Designing a nanobody against the PqqA binding protein

This site on the PqqA binding protein mixes acidic side chains with small hydrophobic patches and exposed polar loops. Burying a carboxylate or an amide strips away its water, so a binder has to cover the nonpolar surface while giving the polar groups new partners. All structures and binding outcomes below were computed, with nothing measured in the lab.

Target sequence: MSLPSLDSVPMLRRGFRFQFEPAQDCHVLLYPEGMVKLNDSAGEILKLVDGRRDVAAIVAALRERFPEVPGIDEDILAFLEVAHAQFWIELQ

Starting nanobody: EVQLVESGGGLVQPGRSLTLSCAASGFSITDFTMGWYRQAPGKQRELVAAIRRTDTGYADSVKGRFTISRDNAKNSIYLQMNSLRPEDTALYYCAALSAVGLKDYWGQGTQVTVSS

Co-folded model of the target and the binder:
Amino acid sequence: MSLPSLDSVPMLRRGFRFQFEPAQDCHVLLYPEGMVKLNDSAGEILKLVDGRRDVAAIVAALRERFPEVPGIDEDILAFLEVAHAQFWIELQ
Amino acid sequence: EVQLVESGGGLVQPGRSLTLSCAASGFSITDFTMGWYRQAPGKQRELVAAIRRTDTGYADSVKGRFTISRDNAKNSIYLQMNSLRPEDTALYYCAALSAVGLKDYWGQGTQVTVSS
Repeated sequence: MSLPSLDSVPMLRRGFRFQFEPAQDCHVLLYPEGMVKLNDSAGEILKLVDGRRDVAAIVAALRERFPEVPGIDEDILAFLEVAHAQFWIELQ
Repeated sequence: EVQLVESGGGLVQPGRSLTLSCAASGFSITDFTMGWYRQAPGKQRELVAAIRRTDTGYADSVKGRFTISRDNAKNSIYLQMNSLRPEDTALYYCAALSAVGLKDYWGQGTQVTVSS
């Protein structure tokens, strides 16, 4: 799998919903057959997946929010690649 | 069983040094962002230092005094804390964070107390 291009625009695939689940105390992806529990890092990335901003904009926003975290751009790109391979998101 | 086990905390006088260690078991630290966090009583937990591959990041309050390092062969990270100050007093946690794997692992913490 190659990493997503910085110009691509990620969007949740139809049938997936991103929300905070109080009973699990975490963000989740809900779909008809189940649920994916998300860690904090994945949740922060998916908050910015809106079908409008591209990958470069997502990286820039998170680097601004978490300037002390090294290699955050690589972590974001790797996550988006996995999310795409798992059919959670599509890339336009 | 996944574990992160911190050690090396203690009571020290201001200006002295400590080295914290964190040994990971049940997973490889190679692909994680590894970090040290600390929490003083009544305060929010804060990032102290983090390392991903060869890149490091530090909180402004510890730059120049603390150094994070990793040893992939020992599956461990370390925090060298020099010129300790009373405000460094906190419970120090080791963390392994990965968005890709949907994994956040935390240790139980090791207490560092800096007092004259």

Numbering runs sequentially along each chain and does not follow an antibody scheme. In the starting model, the nanobody's framework residue Leu47 rested on target Glu68, and CDR2 lay against target Pro70, Gly71 and Glu74. CDR3 covered the target stretch from Leu38 to Ser41, along with helical Ala78 and Phe79. Each trial made two substitutions in the nanobody and was compared with the current lead, initially the starting design.

Trial 1. Thr56→Tyr in CDR2 was paired with Asp104→Leu in CDR3. Thr56 only grazed target Pro70, whereas Asp104 hydrogen-bonded to target Asn39 and the backbone of target Asp40, despite lying near that residue's negative charge. Predicted binding was weaker, and the pair was dropped. No reliable pose emerged, but leucine's side chain cannot form those hydrogen bonds, which may have outweighed any relief from charge repulsion.

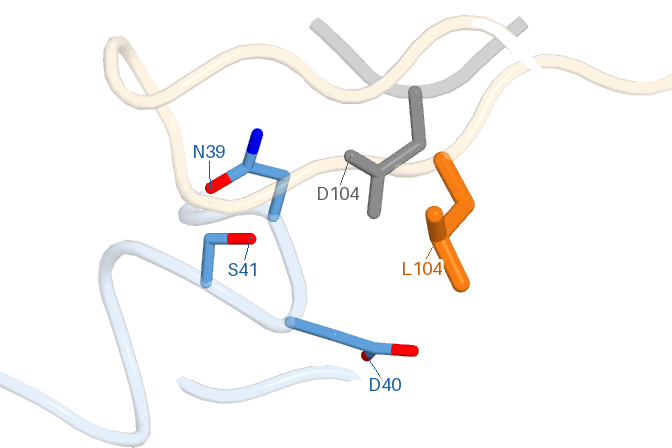
Asp104→Leu overlaid on the starting pose, with the old side chain in gray, the new one in orange and target Asn39, Asp40 and Ser41 in blue. Throughout, dashed lines are the polar contacts of just the one model drawn; the text follows the consensus of the predictions, so the two can differ.

Trial 2. Ala99→Leu and Leu102→Asp altered two CDR3 packing residues: Ala99 sat against target Ser41 and Phe79, and Leu102 against target Leu38. The variant ranked lower than the start and could not be placed with confidence. Leucine may have crowded position 99, or aspartate may have put a charge on nonpolar surface.

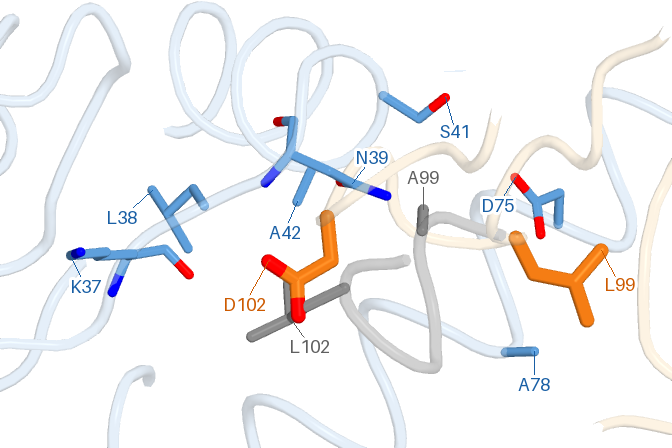
Ala99→Leu and Leu102→Asp overlaid on the starting pose, near target Leu38, Ser41 and Ala78.

Trial 3. Ala50→Val enlarged a CDR2 residue touching target Pro70, while Asp104→Tyr replaced the hydrogen-bonding partner of target Asn39 and Asp40. Together they were predicted to weaken binding, so the start remained the current lead. The new contacts were uncertain, although either larger side chain could have disturbed a close fit.

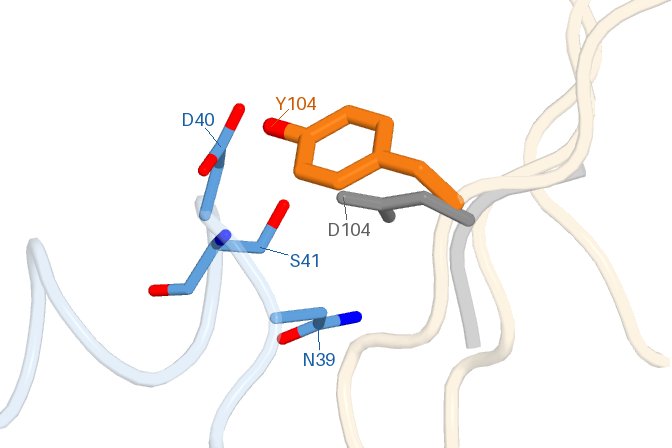
Asp104→Tyr overlaid on the starting pose, beside target Asn39, Asp40 and Ser41.

Trial 4. Asp55→Arg in CDR2 came with Leu97→Trp in CDR3. Asp55 had brushed target Pro70, and Leu97 had no persistent target contact. Predicted binding was much stronger, and this variant became the current lead. Arg55 formed salt bridges with target Asp73 and Glu74, Trp97 reached target Val69, and the nanobody's Arg52 gained contact with target Asp75. Reversing a negative charge beside an acidic helix probably improved the electrostatics, while the large indole could cover nonpolar surface beyond leucine's reach. The two contributions were not separated.

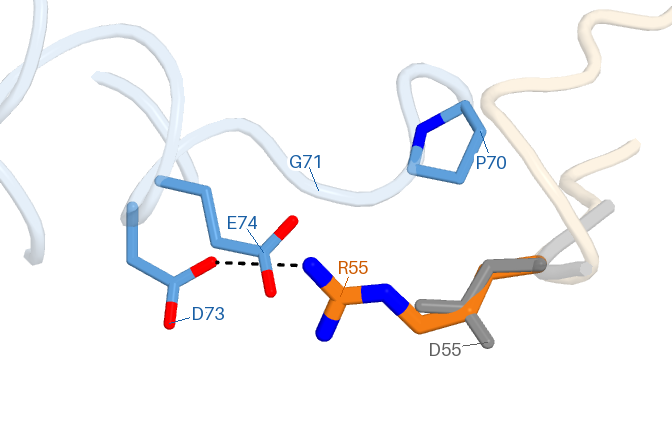
Asp55→Arg with target Pro70, Gly71, Asp73 and Glu74.

Trial 5. Ala99→Ser added a hydroxyl where alanine met target Ser41 and Phe79. Lys103→Glu reversed the charge of a CDR3 residue whose backbone hydrogen-bonded to target Asn39. The pair was expected to enhance affinity, and both were carried forward. Ser99 hydrogen-bonded to target Ser41 and Asp75 while staying against Phe79. Glu103 kept the backbone bond, but the nanobody's Val100 lost contact with target Phe79. A small hydroxyl satisfying nearby polar groups is a plausible explanation, though serine was not tested alone.

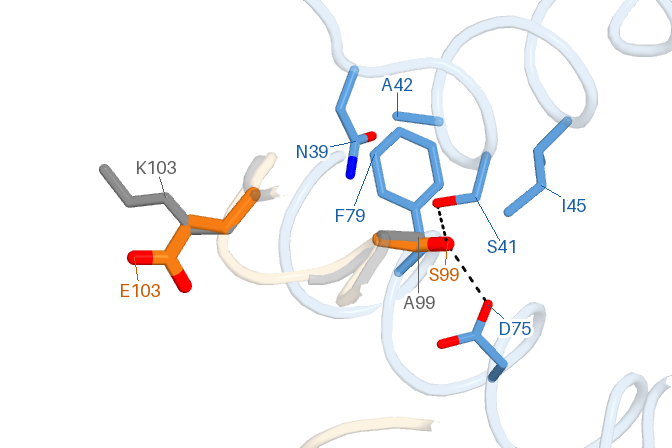
Ala99→Ser and Lys103→Glu with target Asn39, Ser41, Asp75 and Phe79.

Trial 6. Arg52→His and Asp104→His put histidine into both binding loops. Arg52 had lain against target Gly71 and formed a salt bridge with Glu74, while Asp104 still bonded to target Asn39 and Asp40. This variant ranked far lower than the current lead and had no dependable pose. Histidine is shorter than arginine and mostly neutral, so it probably could not preserve the salt bridge, and its ring may have fitted poorly at 104.

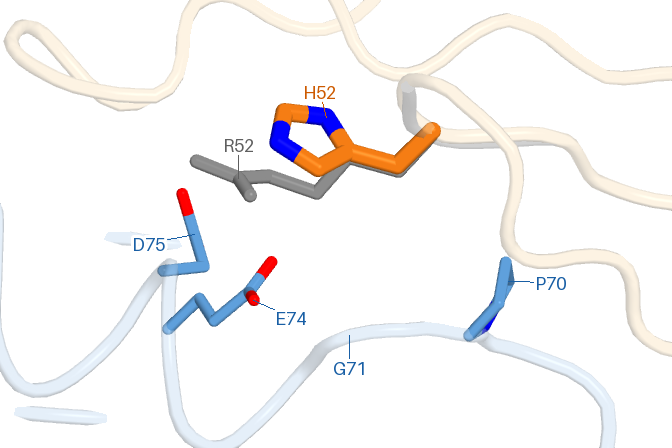
Arg52→His overlaid on the earlier design's pose, near target Gly71, Glu74 and Asp75.

Trial 7. Arg53→Lys changed a CDR2 residue by then only lightly touching target Glu74, and Leu102→His changed the partner of target Leu38. A large reduction in affinity was predicted, and neither was kept. The geometry was unresolved. Since lysine preserved the charge, a polar ring at a hydrophobic contact seems the likelier cause.

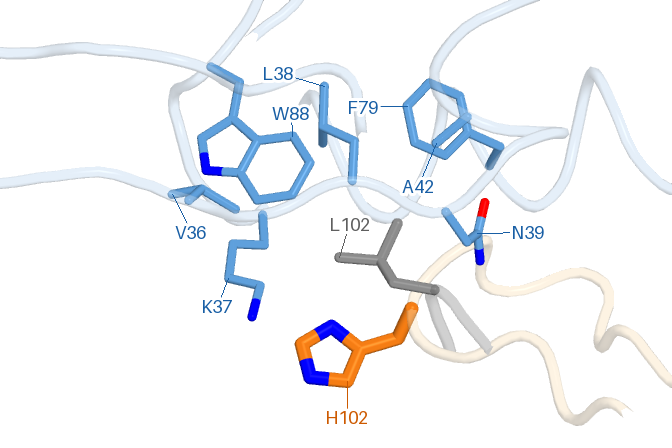
Leu102→His with target Val36, Leu38, Phe79 and Trp88.

Trial 8. Arg52→Gln and Arg55→Gln neutralized two CDR2 charges. Both arginines touched target Gly71 and paired with target Glu74; Arg55 also paired with target Asp73, though it lay near the target's positive Arg63. Predicted binding was far weaker, leaving the current lead in place. No trustworthy pose was obtained, but glutamine cannot form salt bridges, which suggests that polarity alone was insufficient at this acidic patch.

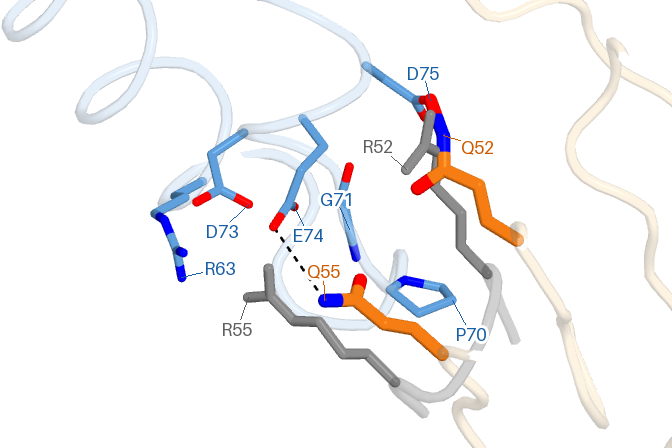
Arg52→Gln and Arg55→Gln with target Arg63, Gly71, Asp73 and Glu74.

Trial 9. Ala50→Ile and Trp97→Asn addressed the same target loop, where Ala50 contacted target Pro70 and Trp97 contacted target Val69. The combination ranked much lower and was set aside, with its contacts undetermined. Branched isoleucine may have crowded the proline, while small, polar asparagine would offer little of the indole's packing surface.

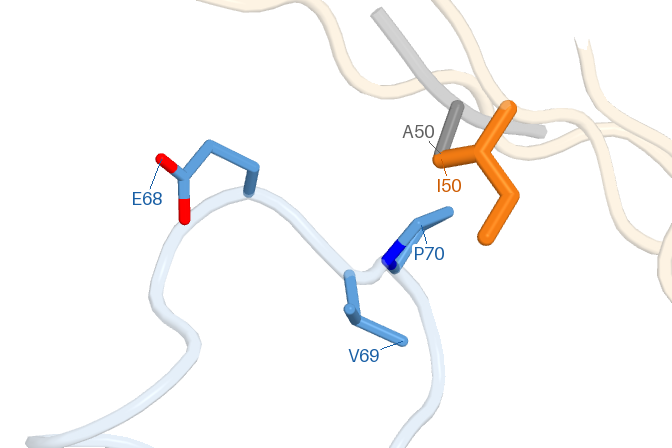
Ala50→Ile beside target Glu68, Val69 and Pro70.

Trial 10. Arg55→Ser shortened the residue bridging to target Asp73 and Glu74, and Glu103→Ile changed the one whose backbone bonded to target Asn39. These were predicted to weaken binding sharply and were discarded. With no clear pose, loss of the salt bridges is the simplest inference, although a β-branched residue at 103 could also have distorted CDR3.

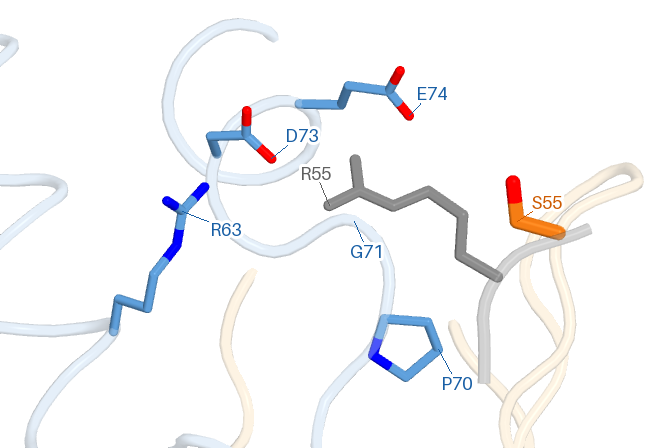
Arg55→Ser with target Arg63, Asp73 and Glu74.

Trial 11. Gly101→Leu added a side chain at a CDR3 position with no stable target contact. Glu103→Lys restored the original residue at the backbone bond to target Asn39. The variant ranked higher and became the current lead. Leu101 still made no lasting contact, and Lys103 kept the same bond. Nearby, Ser99 traded its side-chain hydrogen bond to target Ser41 for a backbone one and settled against target Ser41 and Ala42. The substituted residues' own contacts do not explain the gain. Replacing glycine may have restrained the loop, or lysine may have better suited the acidic target.

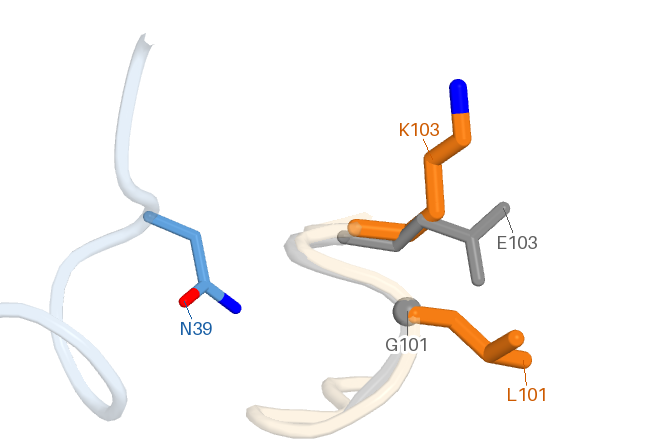
Gly101→Leu and Glu103→Lys with target Asn39.

Trial 12. Ile51→Asn replaced a CDR2 residue in marginal contact with target Pro70, and Ser98→Asp replaced a CDR3 residue bonded through its backbone to target Asn39. Modelled binding was much weaker, so the current lead stood. The complex was poorly defined. Asparagine may have undermined the hydrophobic support of CDR2, or the new carboxylate may have been costly to bury.

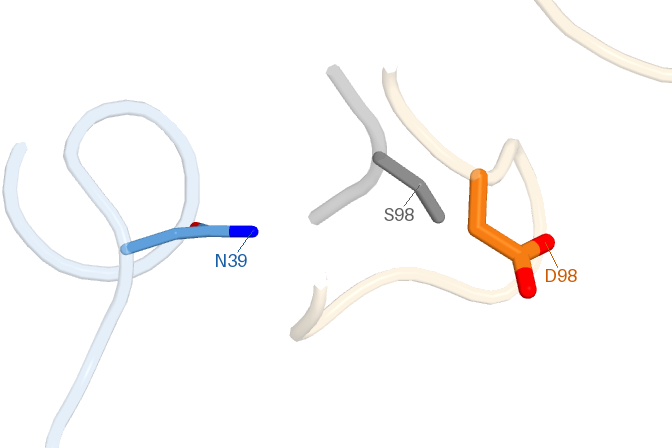
Ser98→Asp beside target Asn39.

Trial 13. Ser99→Arg was combined with Asp104→Ser. Ser99 was nestled among target Ser41, Ala42 and Phe79 and hydrogen-bonded to target Asp75, while Asp104 bonded to target Asn39. The pair was expected to reduce affinity greatly and was not retained. No convincing pose resulted. Arginine was probably too large despite the nearby acid, and serine at 104 may have fallen short of its partner.

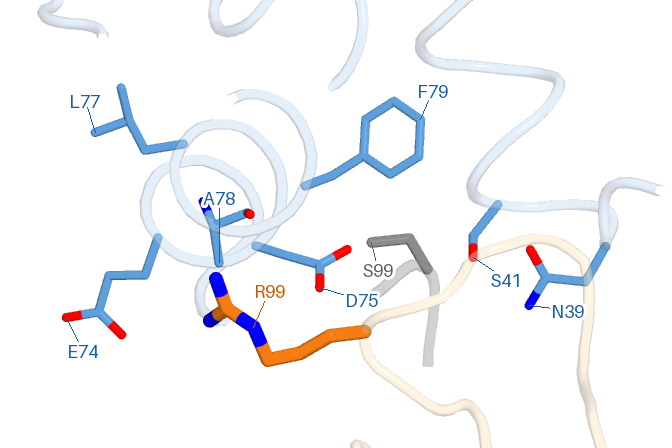
Ser99→Arg overlaid on the earlier design's pose, among target Ser41, Asp75, Ala78 and Phe79.

Trial 14. Val100→Trp enlarged the CDR3 residue resting on target Ala78, and Lys103→Thr altered the one with a backbone bond to target Asn39. The result ranked far below the current lead, and its placement was uncertain. Tryptophan may not have fitted against the helix, while threonine removed a positive charge and added branching next to the bonded backbone.

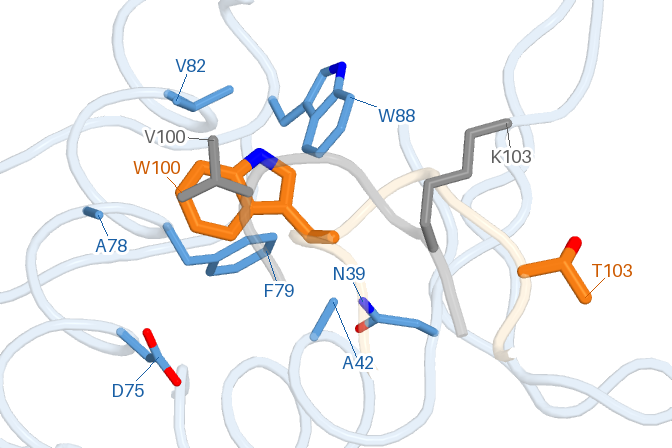
Val100→Trp and Lys103→Thr with target Asn39, Ala78, Phe79 and Val82.

Trial 15. Thr56→Pro changed a residue skimming target Pro70, and Leu102→Ile moved the branch point of the side chain lying on target Leu38. Predicted binding was far weaker, and both were dropped. There was no reliable structure to inspect. Proline could have bent CDR2, or the contact at 102 could depend on shape as well as hydrophobicity.

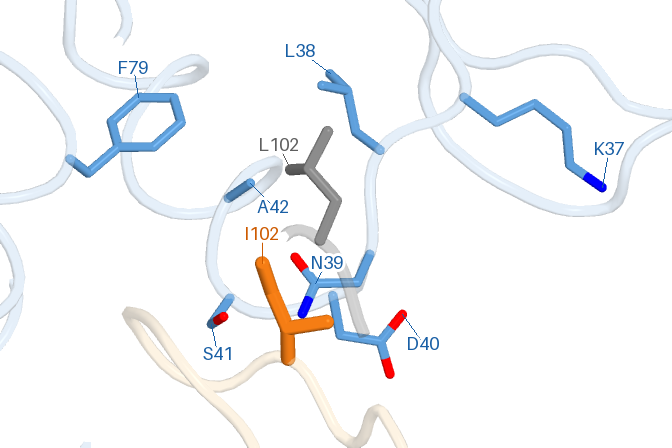
Leu102→Ile overlaid on the earlier design's pose, near target Leu38, Ala42 and Phe79.

Trial 16. Ala50→Leu added bulk against target Pro70, while Tyr58→Lys replaced a CDR2 aromatic that just reached target Glu68. The substitutions were predicted to weaken binding greatly and were not adopted. The pose was again unresolved. Crowding at 50 would fit the valine and isoleucine results, although each of those also came with a second substitution.

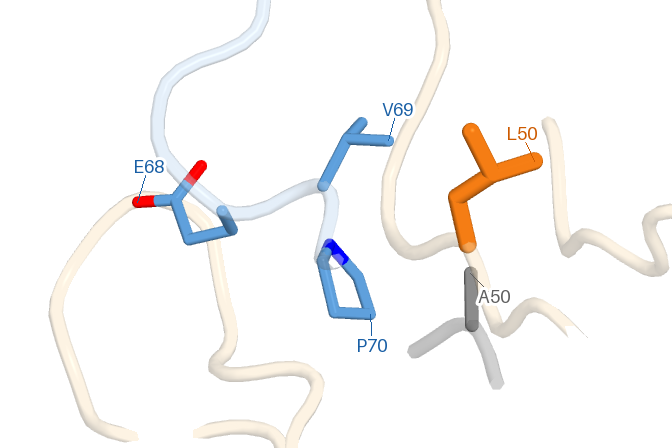
Ala50→Leu beside target Glu68, Val69 and Pro70.

The best design overall came from trial 11 and ranked far higher than the start. It carried Asp55→Arg, Leu97→Trp, Ala99→Ser and Gly101→Leu, with position 103 back at lysine.

Final sequence: EVQLVESGGGLVQPGRSLTLSCAASGFSITDFTMGWYRQAPGKQRELVAAIRRTRTGYADSVKGRFTISRDNAKNSIYLQMNSLRPEDTALYYCAAWSSVLLKDYWGQGTQVTVSS

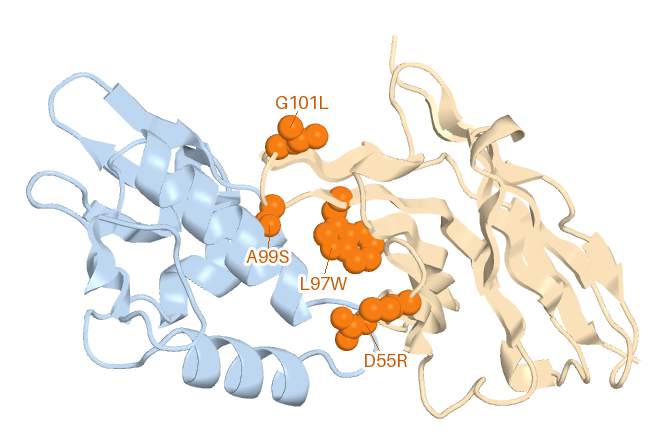
The final complex, with the target in pale blue, the nanobody in pale orange and side chains that differ from the start as orange spheres.

Because the substitutions came in pairs, preferences at single positions remain inferences. In CDR2, the predictions favored long, positive side chains at 52 and 55, where arginines paired with target Glu74 and Asp73, respectively, in the final model. Against the neighboring target loop, they favored a small residue at 50 facing target Pro70 and a large aromatic at 97 covering target Val69.

In CDR3, the predictions favored a small hydrogen-bonding residue at 99 between target Ser41 and Asp75, a compact hydrophobe at 100 on target Ala78, and leucine at 102 on target Leu38. Target Asn39 was held by the nanobody's Asp104 and by the backbones of its Ser98 and Lys103. Leucine at 101 with lysine at 103 was also preferred, perhaps through loop shape or overall charge.

The changes to avoid, on these predictions, are neutralizing Arg52 or Arg55, adding bulk at 50, 99 or 100, and making 97 or 102 polar. Asp104 also looks worth keeping despite the nearby charge of target Asp40, since every variant that replaced it ranked lower.